Variants of a minibinder against a carboxymuconolactone decarboxylase-like protein

The target was a bacterial carboxymuconolactone decarboxylase-like domain-containing protein.

Target sequence: MAFFDLPPDEELSAEVRQMLEEYARLAGQETAPPGWRAFARSPKIIEARLKAAQNMGWHLPQLPWDAECFAIMLIAHAKHCQTCFGASRLELDKLGFDEATLDGICANPQSLPLKERDRLFVQYALKIATDSANLKPKDFREMAEHGFSKEEIREIIGFAAYWTMHIVFTQSARAALTEE

Starting binder sequence: NPEADHARKQLKLGLANFIDDKMYLEVLLENNAGDEKKVAETKAAIKKLFKKFDKKSLKYMPIVKADEAQ

Folding the sequences together gives this model.
Amino acid sequence: MAFFDLPPDEELSAEVRQMLEEYARLAGQETAPPGWRAFARSPKIIEARLKAAQNMGWHLPQLPWDAECFAIMLIAHAKHCQTCFGASRLELDKLGFDEATLDGICANPQSLPLKERDRLFVQYALKIATDSANLKPKDFREMAEHGFSKEEIREIIGFAAYWTMHIVFTQSARAALTEE
Amino acid sequence: NPEADHARKQLKLGLANFIDDKMYLEVLLENNAGDEKKVAETKAAIKKLFKKFDKKSLKYMPIVKADEAQ
């Protein structure tokens, strides 16, 4: 017996069902995934997750998708989320990066095949997500010197925070849905 | 560009959604490890999930690697 259940729609308020449907629409899916439904008995958690999905880390239009995927892969690697790591590697494979290249990047993130600005994004997104206690004002000055505005830096912090939150929810749902 | 912003959000949240779908199918494999029929059904669902994920469009986002040959 699992510690959390996946409640059917009949056990959820119309408000909660509507929030799950809105997330699904934002993600381009018909239904919200089990990692969301596992928290549906807590409507305020669903509301907070939806607000984050709508607003955090999306106003970085100058960054290529592969830079974002590299950041997600390295964050997932550092946080030992094998599901997230595997999924991000599948996305990078679709973008044309072979296994040897991805293994090399995991071993040495300095080898990222990106221009300097985008490499710096990945490095600081990773530091924010995994080593935020050691952030210093000079870290943000370095980003600014490479052309990131203060607004963009806030969005990078939001990006790192969003993926940190997502990994925590995914790994917690995994543990709670696993039977003893 | 609003269409590019929408597509960008769908790519990011689509990946997040794929992670959660994949996570649950992995849980089902673990929960049903002794049931060969349920394991086979879950592996089939994983295959469908990966096939669905491979069909997603990338047309609104730059792809650095594809342009390096120029």

Nothing was measured in the laboratory, and all structures and effects on binding were computed predictions.

The first mutant introduced L13->W and E30->N into the starting binder, the initial running best. L13 had rested against the target's L26, A27, A53 and W58, and E30 had formed a salt bridge with its R174. In terms of predicted binding, the pair made the binder far inferior to the running best. No reliable bound structure emerged. Tryptophan may have been too bulky for the leucine's niche, although removing the salt bridge could also have mattered.

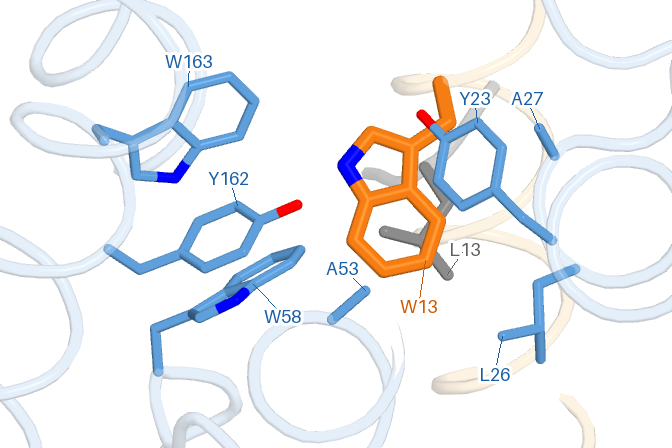
L13->W near target L26, A27, A53 and W58, with the old side chain gray, the new one orange and target residues blue. In every panel, a dashed line is a polar contact in that particular model; the description keeps to bonds found in a majority of the models.

The second mutant combined L13->M, in the same niche, with F53->M, where phenylalanine had lain against the target's E91 and K94. After these mutations, the predicted affinity was much lower. The binder's placement became uncertain. Both positions stayed hydrophobic, which suggested that shape mattered at one or both.

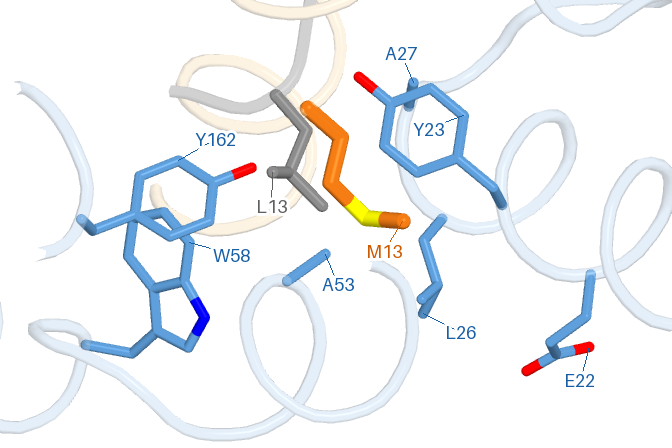
L13->M near target Y23, L26, A27 and W58.

In the third mutant, Q10->V replaced a residue that only grazed target residues R25 to G28, and F53->E removed the ring beside the target's E91 and K94. Versus the running best, this variant was probably a much weaker binder. It had no dependable pose, but a new carboxylate near target E91 could have been repelled.

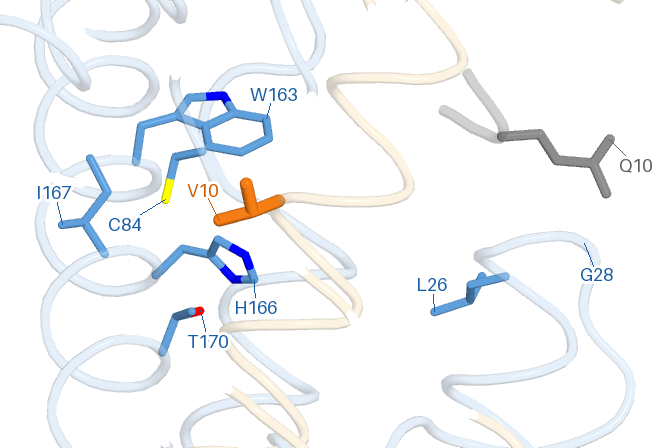
Q10->V, with target residues including L26 and G28.

The fourth mutant carried L11->Q and E36->K. L11 had touched the target's W65, whereas E36 had made no lasting contact. For binding the target, these mutations presumably made the binder superior to the running best, and both were carried forward. Q11 still touched W65, and K36 found no steady partner. Elsewhere, binder D20 gained a hydrogen bond to target W36 and a salt bridge to target R49, while some packing was lost. The contacts at the mutated positions did not explain the gain.

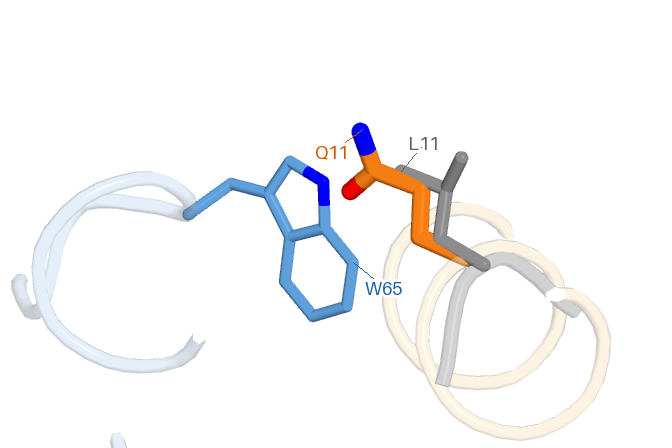
L11->Q beside target W65.

The fifth mutant paired A16->S with D20->A. A16 had sat against target W163, its backbone hydrogen-bonded to target H166, and D20 had engaged the target's P33, W36, R49 and T170. With both mutations, the computed affinity was far lower. The complex could not be modelled reliably. Alanine could form none of the aspartate's side-chain bonds, a plausible cause, but serine may also have suited the tight aromatic site poorly.

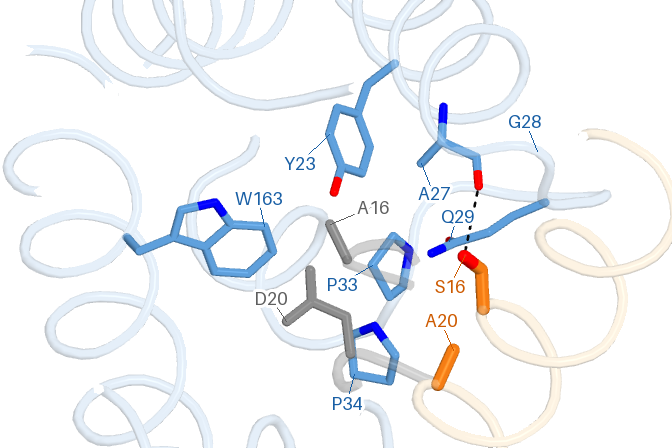
D20->A and A16->S near target P33, P34 and W163.

The sixth mutant carried Y24->I and V27->S. Y24 had covered the target's L6 and P34, and V27 had met its R174 and L177. Against the running best, this variant was probably the weaker binder by a wide margin. Its position on the target was unresolved. Both side chains shrank, so the loss of nonpolar packing was a likely reason.

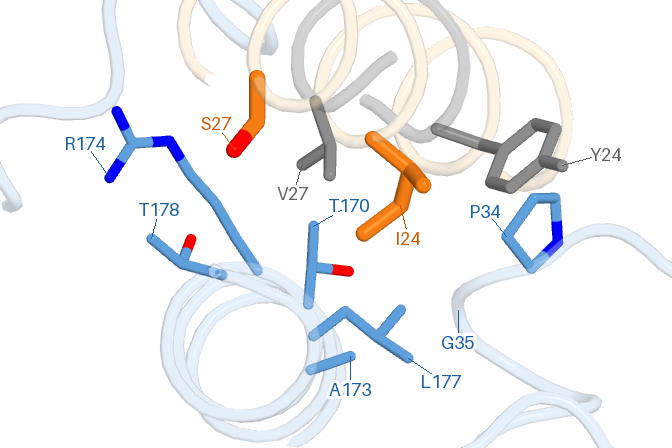
Y24->I and V27->S near target P34, R174 and L177.

The seventh mutant joined E26->L with Y60->R. E26 had hydrogen-bonded to target T83 and paired with target R174. Y60 had lain along the target's G86, R89 and L90, with hydrogen bonds to its R89 and E99. In modelled binding, the mutant was far inferior to the running best. No trustworthy contacts could be assigned. One mutation removed a target arginine's counter-charge and the other brought positive charge toward another arginine, so either could have been responsible.

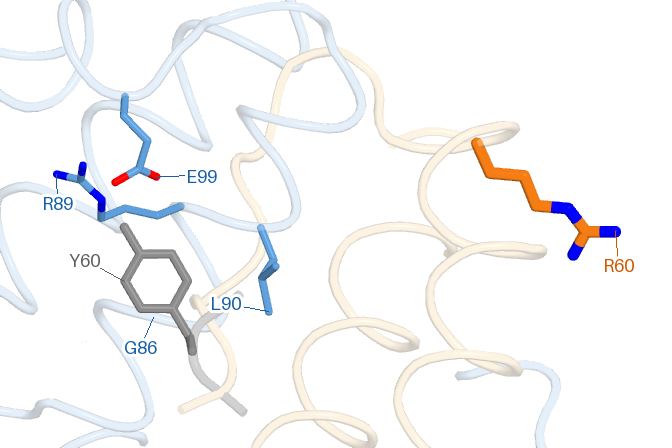
Y60->R near target G86, R89, L90 and E99.

The eighth mutant had the single mutation D54->Q, at an aspartate that had touched target K94 and formed a salt bridge with it. After D54->Q, the predicted affinity was higher, and the mutant became the running best. Glutamine kept the contact without the charge pair. Binder N17 gained a hydrogen bond to target Q29, while binder D5 and R8 lost hydrogen bonds. Since K94 lay among acidic target residues, including E91 and D93, a neutral amide perhaps suited the patch better than a carboxylate.

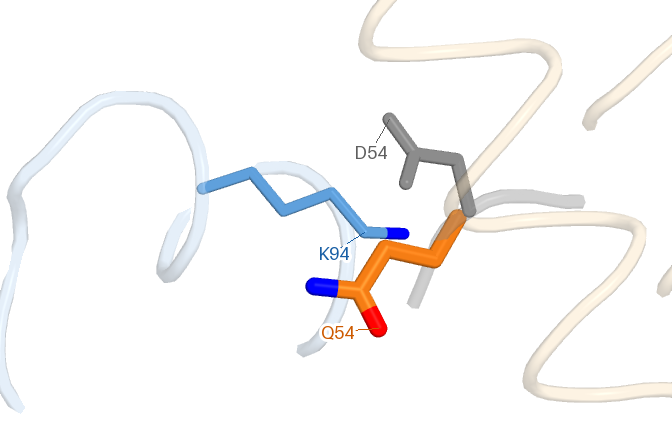
D54->Q beside target K94.

The ninth mutant, M23->N, replaced a methionine nestled against the target's T170, A173 and R174. Compared with the running best, it was expected to be a much weaker binder. No convincing bound arrangement remained. Short, polar asparagine presumably could not replace methionine's long nonpolar contact with this target helix.

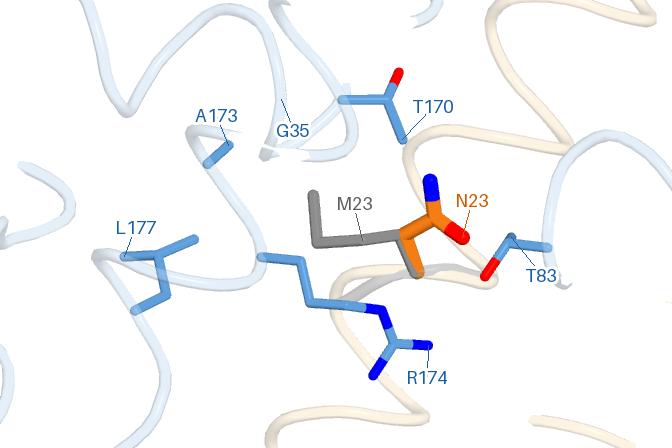
M23->N near target T170, A173 and R174.

The tenth mutant combined K12->E and E68->L. K12 had lain against the target's W58 and W65, hydrogen-bonded to its G57 backbone and paired with its E68. The binder's own E68 had touched target P64 and bonded to the backbone of target W65. Following these mutations, the computed affinity was far lower. The pose was uncertain. Reversing the charge beside a target glutamate seemed a likely cause, though the two mutations were not separated.

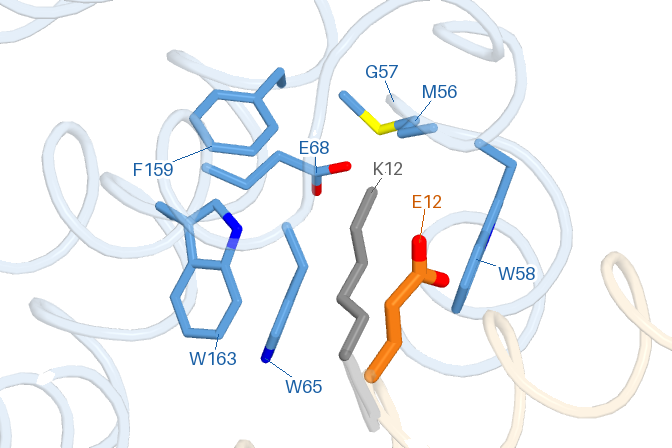
K12->E near target G57, W58, W65 and E68.

The eleventh mutant carried N17->M and Q54->D. N17 had hydrogen-bonded to the target's Y23 and Q29 and touched its P33, and Q54 had leaned on its K94. As a ligand for the target, the mutant was presumably inferior to the running best. M17 spread onto target A24, A27 and A32 but made neither hydrogen bond, and D54 sat near the like charge of target D93. Repulsion there would agree with the eighth mutant, leaving methionine's own effect unknown.

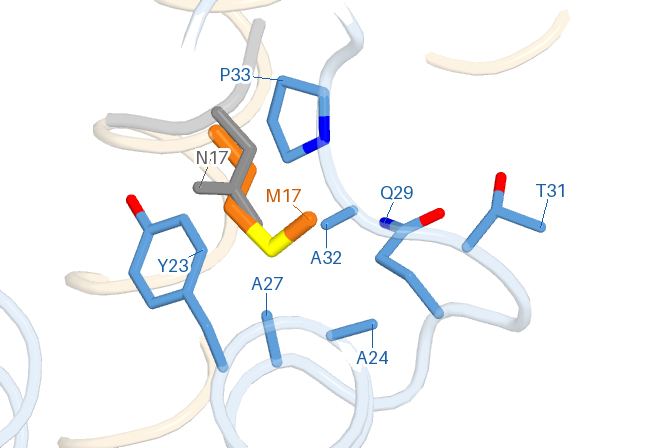
N17->M near target Y23, A24, Q29 and P33.

The twelfth mutant paired Q11->L with F50->K, at residues that had touched target W65 and L90, respectively. After the two mutations, the modelled affinity was higher, and both entered the running best. Each new residue kept the same partner. Binder K12 shifted its hydrogen bond from the backbone of target G57 to that of M56 and gained contact with target Y162. Opposite exchanges at position 11 had now each accompanied a gain, so neither residue was clearly preferred, and the cause remained unclear.

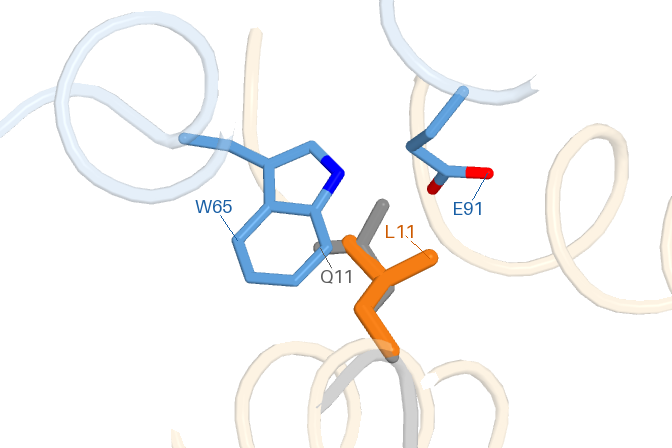
Q11->L near target W65 and E91.

The thirteenth mutant carried L15->Y and K22->H. L15 had sat among the target's I72, A87 and W163, and K22 had touched its T83. Versus the running best, this variant was probably the weaker binder. H22 retained the T83 contact, while Y15 kept the leucine's partners, reached target W65 and E91, and hydrogen-bonded to target S88. These added contacts did not explain the decline, although accommodating a larger, more polar side chain may have carried a cost.

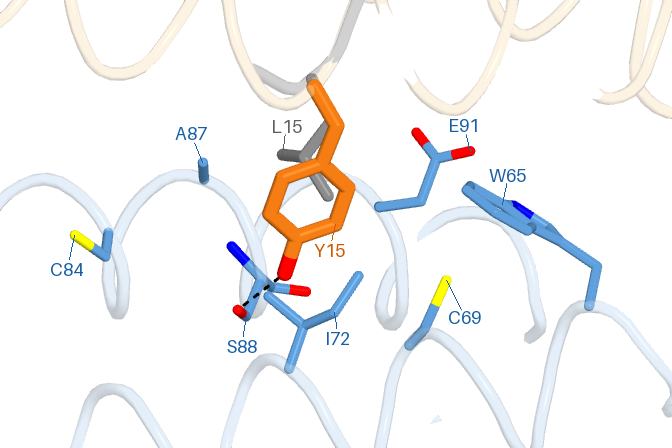
L15->Y near target W65, I72, A87 and S88.

The fourteenth mutant, D20->K, altered a residue that had touched the target's P33 and G35, paired with its R49 and hydrogen-bonded to its T170. In predicted binding, this mutation made the binder far inferior to the running best. The binder could not be placed with confidence. Lysine probably turned the attraction to R49 into repulsion, consistent with the earlier loss when D20->A accompanied A16->S.

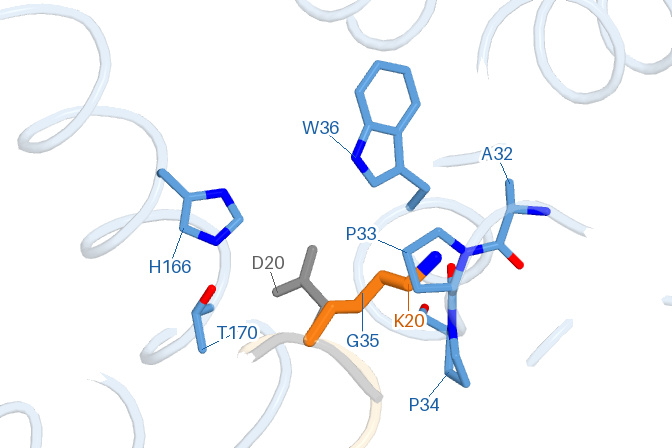
D20->K near target P33, G35, W36 and T170.

The fifteenth mutant, N17->A, removed the amide that had hydrogen-bonded to target Y23 and Q29. After N17->A, the expected affinity was about the same, and the running best was kept. Alanine only brushed these residues, while binder D21 picked up a hydrogen bond to Q29. The asparagine's bonds were apparently replaceable or worth little more than bonds to water.

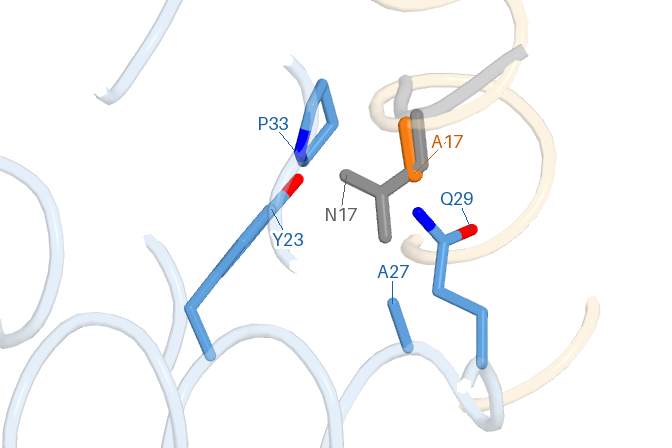
N17->A near target Y23, A27, Q29 and P33.

The best design overall was the twelfth mutant, which was predicted to bind far better than the start and had a confidently modelled interface. With leucine restored at position 11, it differed from the start by E36->K, F50->K and D54->Q.

Final binder sequence: NPEADHARKQLKLGLANFIDDKMYLEVLLENNAGDKKKVAETKAAIKKLKKKFQKKSLKYMPIVKADEAQ

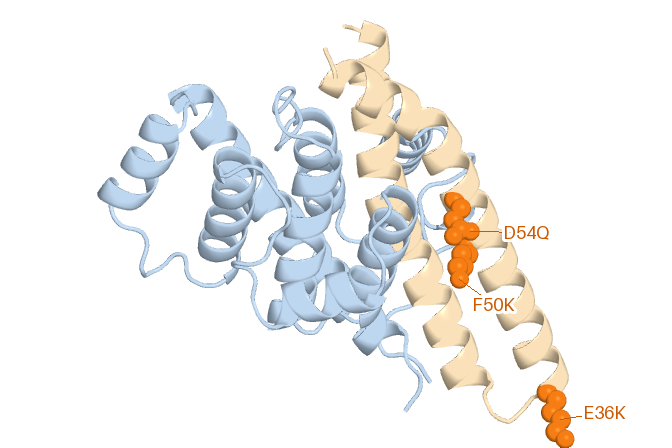
The whole final complex, with the target pale blue, the binder pale orange and the side chains that differ from the start as orange spheres.

The predictions favored an interface carried mainly by the binder's first helix. Single mutations gave the clearest evidence, supporting an acidic residue at binder position 20, near target R49 and T170, and a long nonpolar one at position 23, against target T170, A173 and R174. Paired mutations suggested, less securely, keeping the binder's positive K12, leucine-sized L13 and L15, small A16, acidic E26, and the packing of Y24 and V27. Position 17 tolerated alanine, and position 11 accepted leucine or glutamine.

On the binder's second helix, the predictions favored neutral glutamine over aspartate at position 54 and, tentatively, aromatic rings at 53 and 60. Lysines at 36 and 50 accompanied gains but were never tested alone. The changes to avoid were charge reversal at 20 and probably 12, a short polar residue at 23, acids near target E91 and D93, and probably large rings at 13 and 15. Extra contacts alone were no guarantee of stronger predicted binding.